# Side-chain swaps in a minibinder against RusA

A glycine, with no side chain to cover the helix it sits in, lies between an arginine and a glutamate at this site on the crossover junction endodeoxyribonuclease RusA. All structures here are predicted, and every verdict on binding is computed from them rather than measured.

Target: MEVWMPWPPSTNRIWRNVGKRTLLSKEARLFRNRARGELLAQGAANRQLAGRVAVEVVLYPKNGRAFDIDNKLKALLDALTFSRVWLDDGQVDEIRVVRGPQQEEARARVTIMEMAGGEHGHGTGEADGGGDDDA

Starting 70-residue binder: SPEEAERILREIRKNMPSYSEAEGRRLLLRIRSRENLIEASRLFQPGAREGDPETERMAALVADYLMSQQ

This is the structural model for those sequences.
Amino acid sequence: MEVWMPWPPSTNRIWRNVGKRTLLSKEARLFRNRARGELLAQGAANRQLAGRVAVEVVLYPKNGRAFDIDNKLKALLDALTFSRVWLDDGQVDEIRVVRGPQQEEARARVTIMEMAGGEHGHGTGEADGGGDDDA
Amino acid sequence: SPEEAERILREIRKNMPSYSEAEGRRLLLRIRSRENLIEASRLFQPGAREGDPETERMAALVADYLMSQQ
């Protein structure tokens, strides 16, 4: 399954401290909201993948400003969980993160690969009808 | 009714603050299946409750309205 997601906030900008409370930052809240909309429009939301997965992330910046590619992962994975693309990010056994070329719009391409070798039992035999998930 | 659908759509749009009014409508119109439009309406609807008949009615009404706009 391949989806496009908006440019995420860096991990250190996800949360804000207000007194002794930790709250979701405005940047992270807006990112989650937009990621939810885009995942719905692509048919990925509420897929509830239950097996173990491998994930590839390609980050496409809009300019030449420096960024650390590892700092973009948490917000993307949290948004996939929040949007019920999968059940829990503990299902992820492998992650590959790649810096992509500059594009007009900053965004991330996220590829989720269901891993073989578990039970064959989530789908009974070959799936036939459930949308675009076999591509 | 189209008037009720537009009222519910405005409430859904309040839960999409990362989108302008025009962007939010365009996003929803990109959703090509009634099933996914129902899901979008359910997830973004203020006060939505899982299994609530009124939530489901409003989601279906908005989904049908948006399908007619495509």

At the start, binder Leu27, Ile31, Leu43 and Phe44 lie along the target helix bearing Gly37, while Tyr19 and Arg30 make polar contacts with target Glu38. Each mutant is built by swapping binder residues in the current lead, the best design so far.

## Proline 17 to phenylalanine, arginine 30 to tyrosine, phenylalanine 44 to tyrosine

Against the starting design, the predicted advantage goes to the start. Tyrosine cannot reproduce Arg30's salt bridge to target Glu38, and Tyr44 adds a hydroxyl to the ring that covered target Gly37. Either could matter, but the mutant cannot be placed reliably.

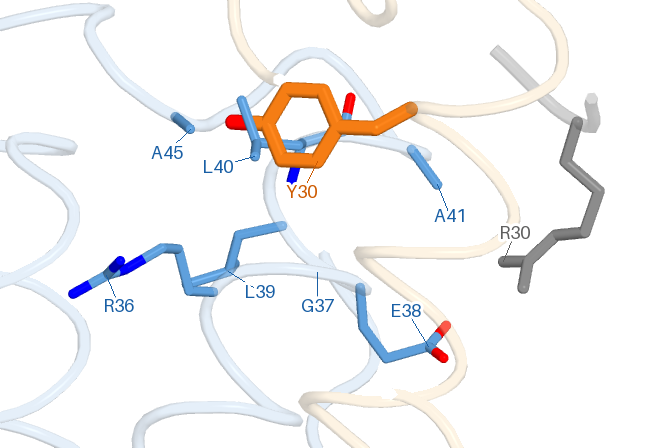
Arginine 30 to tyrosine, overlaid on the earlier pose near target Glu38 and Ala41, with the old side chain gray, the new orange and target residues blue. The close-ups each come from a single predicted structure, whose polar contacts are dashed; the description keeps to bonds found in a majority of the models.

## Leucine 27 to arginine, phenylalanine 44 to leucine

Relative to the current lead, these swaps weaken the predicted association. Leu27, in helix 2, rested against target Gly37, Glu38 and Ala41, and Phe44 against Gly37. Thinner nonpolar cover is a possible cause, though the new pose is uncertain.

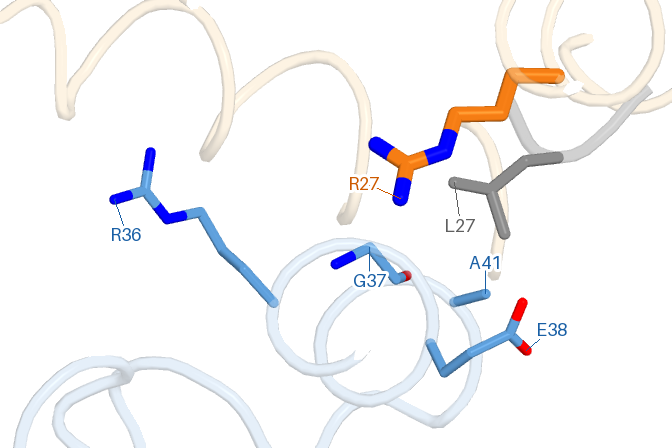
Leucine 27 to arginine, overlaid on the earlier pose near target Gly37, Glu38 and Ala41.

## Arginine 10 to lysine, tyrosine 19 to phenylalanine

This pair appears beneficial to predicted binding and is carried forward. Loop residue 19 still lies against target Arg34 but gives up its hydrogen bond to target Glu38, suggesting that the hydroxyl is dispensable. Position 10 makes no lasting contact, and Phe44 leaves target Gly37, so the contacts do not explain the gain.

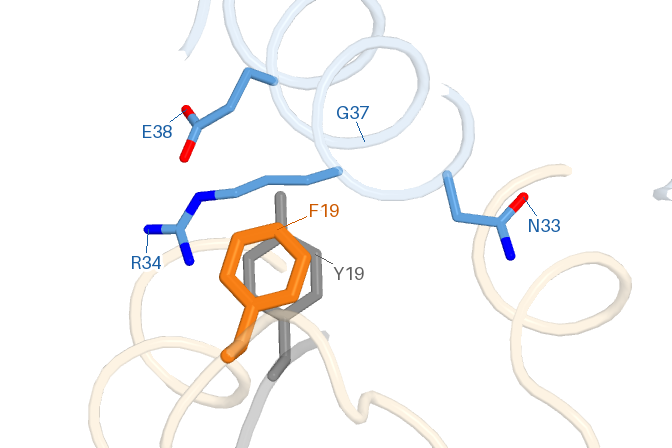
Tyrosine 19 to phenylalanine, beside target Arg34 and Glu38.

## Arginine 30 to lysine, leucine 43 to isoleucine

Consider this mutant against the current lead: its predicted affinity is raised, and it takes over. Lys30 abandons the salt bridge to target Glu38, while Ile43, in helix 3, keeps contact with target Arg36. The binder shifts: Ser18 leaves target Arg34, Met16 reaches target Glu38 and Ala41, and Pro17 meets target Pro6. This new seating may outweigh the lost bridge.

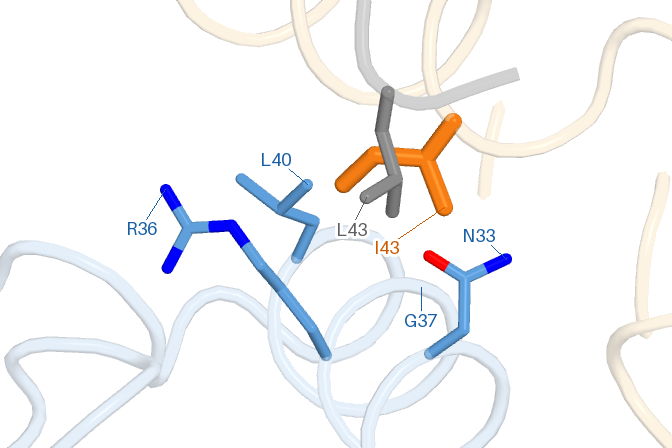
Leucine 43 to isoleucine, near target Arg36 and Gly37.

## Isoleucine 43 to leucine, glutamine 45 to leucine

Predicted affinity is severely compromised. Leu43 adds target Asn33 to its contact with target Arg36, and position 45 stays off the interface. Met16 loses target Glu38 and Ala41, which may contribute.

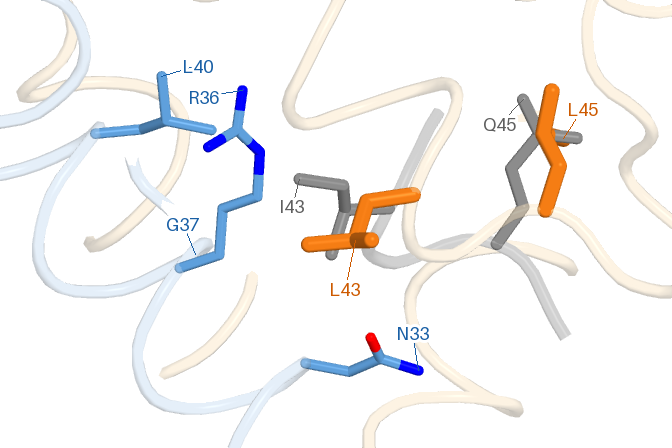
Isoleucine 43 to leucine and glutamine 45 to leucine, with target Asn33 and Arg36.

## Alanine 22 to glutamate, isoleucine 43 to leucine

Between this mutant and the current lead, the predicted advantage lies with the lead. Leu43 again reaches target Asn33, and Met16 slips from target Ala41. Position 22 has no steady partner either way, and neither swap can be singled out.

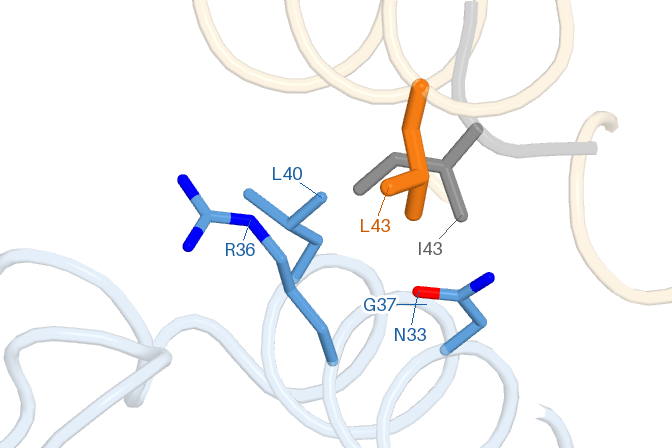
Isoleucine 43 to leucine, beside target Asn33 and Arg36.

## Proline 2 to glutamate, asparagine 36 to glutamate, alanine 48 to tyrosine

Together these swaps strengthen the modelled association, and the mutant becomes the current lead. Binder Glu36, like the asparagine, lies against target Leu40 and hydrogen-bonds to target Asn46; positions 2 and 48 make no stable contact. The gain may be indirect: Phe44 now meets target Arg34 and Glu38, and Pro17 reaches Glu38, although Met16 loosens and Glu39 loses its bond to target Asn46.

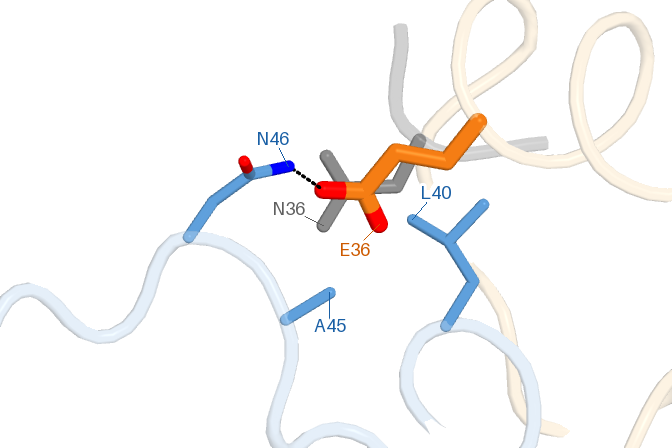
Asparagine 36 to glutamate, beside target Leu40 and Asn46.

## Serine 33 to aspartate, isoleucine 43 to leucine, alanine 60 to isoleucine

This combination appears detrimental to predicted binding. Residue 43 keeps target Arg36 and Gly37, and the other two stay clear. A new salt bridge from Arg13 to target Glu105 apparently does not offset looser packing, as Ile31 leaves target Ala41 and Glu36 leaves target Leu40.

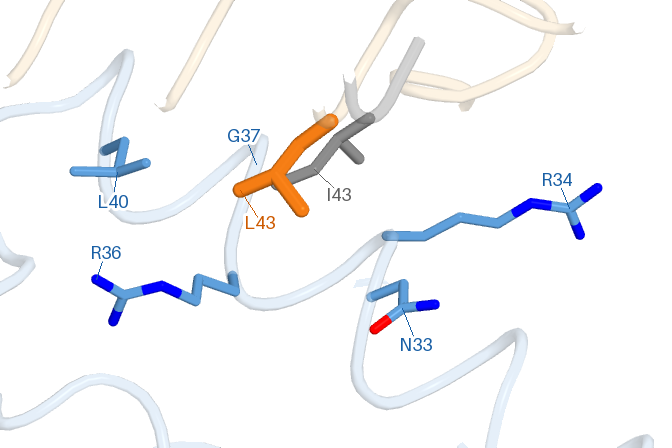
Isoleucine 43 to leucine, near target Arg36 and Gly37.

## Leucine 27 to arginine, serine 41 to valine, isoleucine 43 to leucine

Here the computed affinity is sharply lowered relative to the current lead. Arg27 retains leucine's contacts with target Ala41 and Gln42, Leu43 adds target Asn33, and Val41 finds no partner. Asn15 replaces Pro17 against target Arg34. Such modest changes leave the drop unexplained.

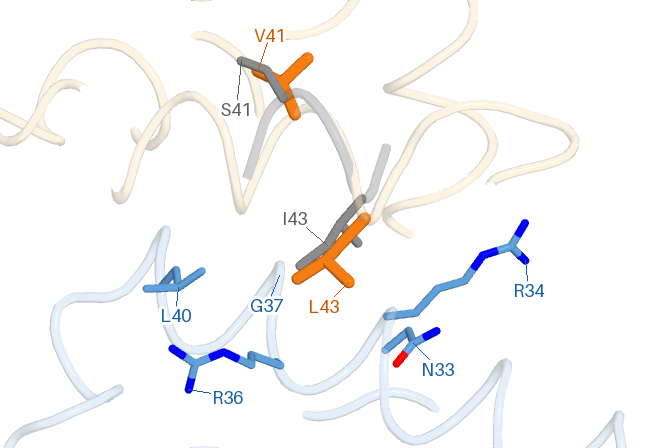
Isoleucine 43 to leucine and serine 41 to valine, with target Asn33, Arg36 and Gly37.

## Phenylalanine 19 to methionine, isoleucine 31 to glutamate, glutamate 36 to leucine

Predicted affinity is heavily compromised, and no dependable pose emerges. In the current lead, Phe19 nestles against target Trp4, Glu38 and Gln42, and Ile31 against target Ala41. The swaps remove that ring, put a charge at a nonpolar contact and forfeit the hydrogen bond to target Asn46; any could contribute.

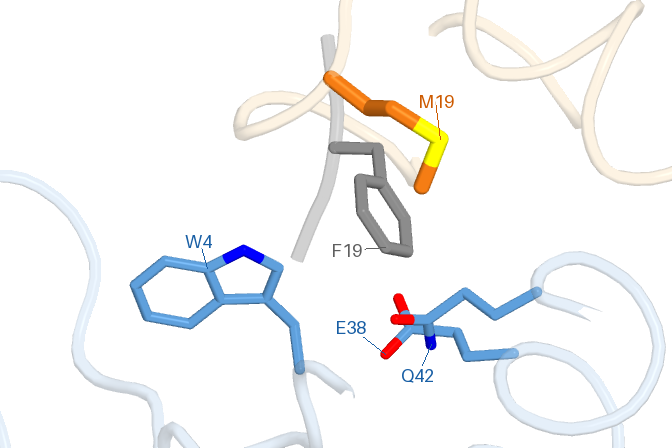
Phenylalanine 19 to methionine, overlaid on the earlier pose near target Trp4, Glu38 and Gln42.

## Phenylalanine 19 to glutamine, glutamate 39 to aspartate

The current lead holds a large predicted advantage over this mutant, whose placement is unresolved. Glutamine offers target Trp4 no aromatic partner. Glu39, in helix 3, formed a salt bridge with target Arg36 and leaned on target Leu40; aspartate keeps the charge but may be too short for both.

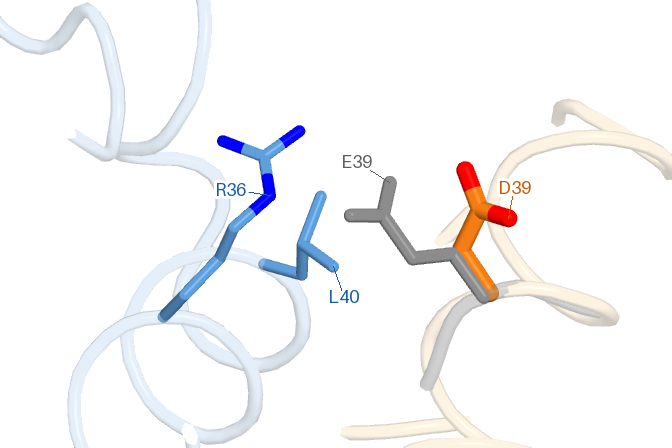
Glutamate 39 to aspartate, overlaid on the earlier pose near target Arg36 and Leu40.

## Asparagine 15 to glycine, leucine 27 to glutamine, isoleucine 43 to leucine

These swaps greatly weaken the predicted association. Gly15 only grazes the target, Gln27 keeps target Ala41 but loses Gln42, and Leu43 adds target Asn33. Pro17, Glu36 and Phe44 each shed a contact, suggesting a widely loosened interface.

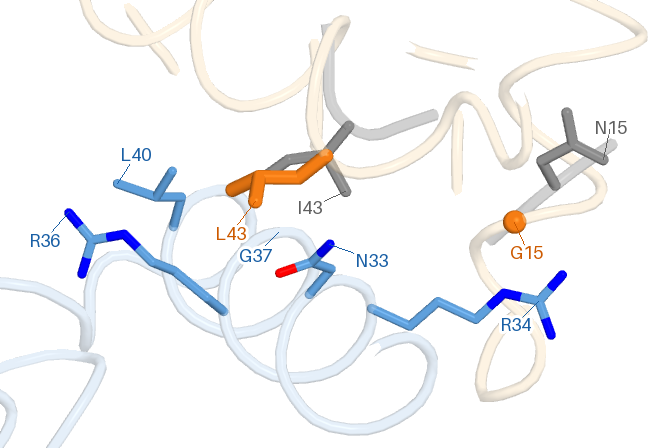
Isoleucine 43 to leucine and asparagine 15 to glycine, with target Asn33, Arg34 and Arg36.

## Asparagine 15 to proline, serine 18 to glutamate, isoleucine 43 to alanine

This trio appears strongly detrimental to modelled binding. Ser18 hydrogen-bonded through its backbone to target Glu38 and Arg107, and through its side chain to Glu38; glutamate, perhaps repelled by the like charge, keeps none of this. The binder moves, with Pro15 meeting target Gln42, the small Ala43 trading target Arg36 for Glu38, and Pro17 losing its hold.

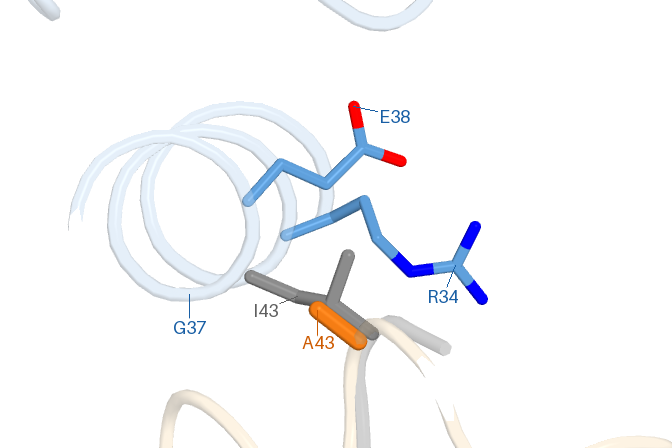
Isoleucine 43 to alanine near target Gly37 and Glu38, with the old binder overlaid on the new pose.

## Methionine 16 to valine, leucine 28 to phenylalanine, glutamate 36 to arginine

Set beside the current lead, this mutant has a much lower predicted affinity and no trustworthy pose. Met16 and Leu28 only skimmed the target near its Ala41. The bulkier Phe28 might crowd that spot, and arginine reverses the charge of the residue that bonded to target Asn46.

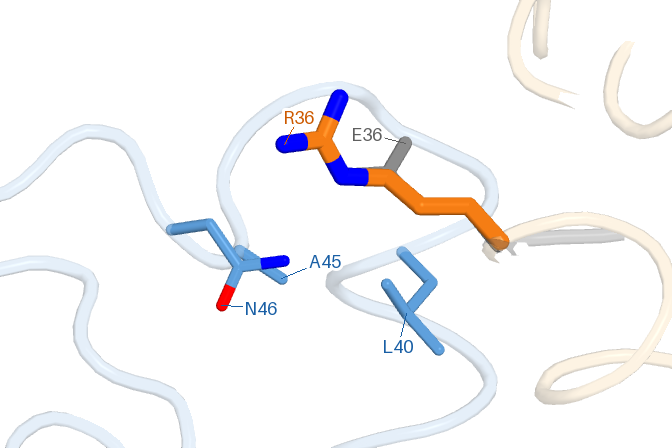
Glutamate 36 to arginine, overlaid on the earlier pose near target Leu40 and Asn46.

## Arginine 13 to phenylalanine, leucine 27 to arginine, isoleucine 43 to leucine

Predicted affinity is improved, and all three swaps are kept. Arg27 lies against target Ala41 and Gln42, presumably using its long hydrocarbon stem, and Leu43 spans target Asn33, Arg36 and Gly37. Asn15 gains a hydrogen bond to target Arg34, which may help. Arg27 and Leu43 fared far worse alongside Val41, so their companion swap seems to matter, although neither Phe13 nor Val41 steadily touches the target.

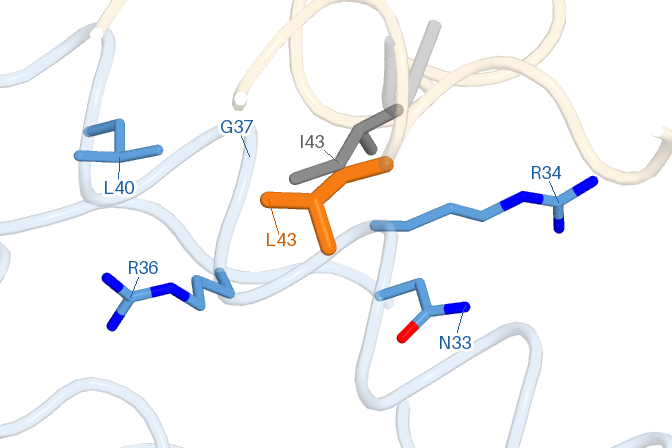
Isoleucine 43 to leucine, beside target Asn33, Arg36 and Gly37.

## Phenylalanine 19 to tyrosine, leucine 28 to arginine

The predicted advantage goes to the current lead by a wide margin, and the mutant's position is uncertain. Tyrosine served in the starting pose, but its hydroxyl may fit poorly now that the ring sits among target Trp4, Glu38 and Gln42. Placing charged Arg28 near target Ala41 could equally be responsible.

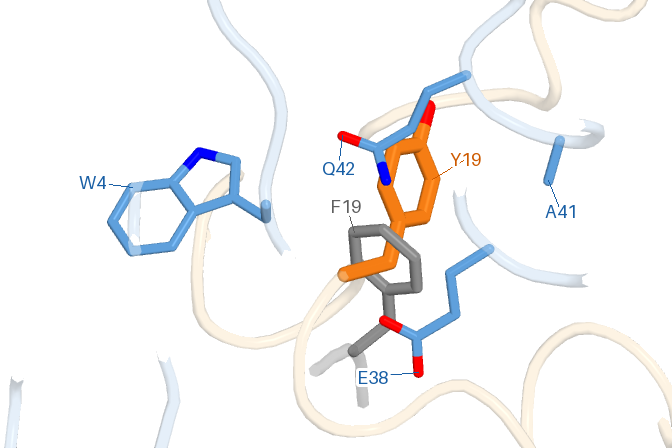
Phenylalanine 19 to tyrosine, near target Trp4, Glu38 and Gln42.

## The final design and what the site favors

The best design is the mutant that brought in Phe13, Arg27 and Leu43. It has a confidently modelled interface and is predicted to bind far better than the start.

Final binder: SEEEAERILKEIFKNMPSFSEAEGRRRLLKIRSREELIEASRLFQPGYREGDPETERMAALVADYLMSQQ

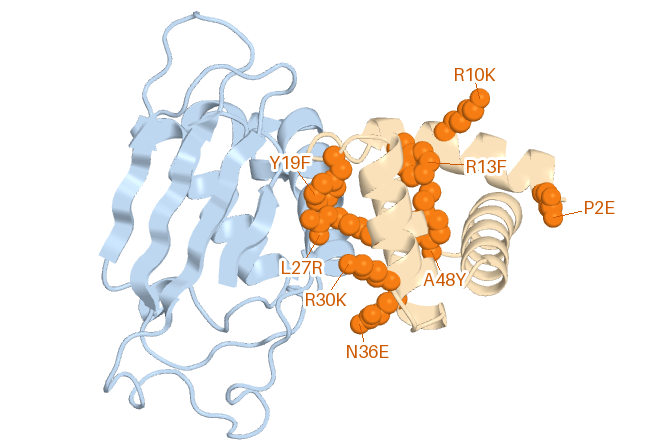
The final complex, with the target pale blue, the binder pale orange and side chains that differ from the start as orange spheres.

The predictions favor nonpolar cover along the target helix: leucine or isoleucine at binder position 43 and Phe44 over target Gly37, with Ile31 and a long side chain at 27 against target Ala41. Around target Leu40 they favor glutamates at binder positions 36 and 39, the latter long enough to pair with target Arg36.

In the loop after helix 1, they favor Pro17 against target Pro6, a small polar Ser18 bonding to target Met5, Glu38 and Arg107, and Phe19 beside target Trp4. Just before it, Asn15 supplies a hydrogen bond to target Arg34.

They disfavor mutants that replace Phe19, put a negative charge at 18 or 31, shorten 39 or 43, or enlarge 28. Because every swap comes with others, these preferences are inferences from combinations.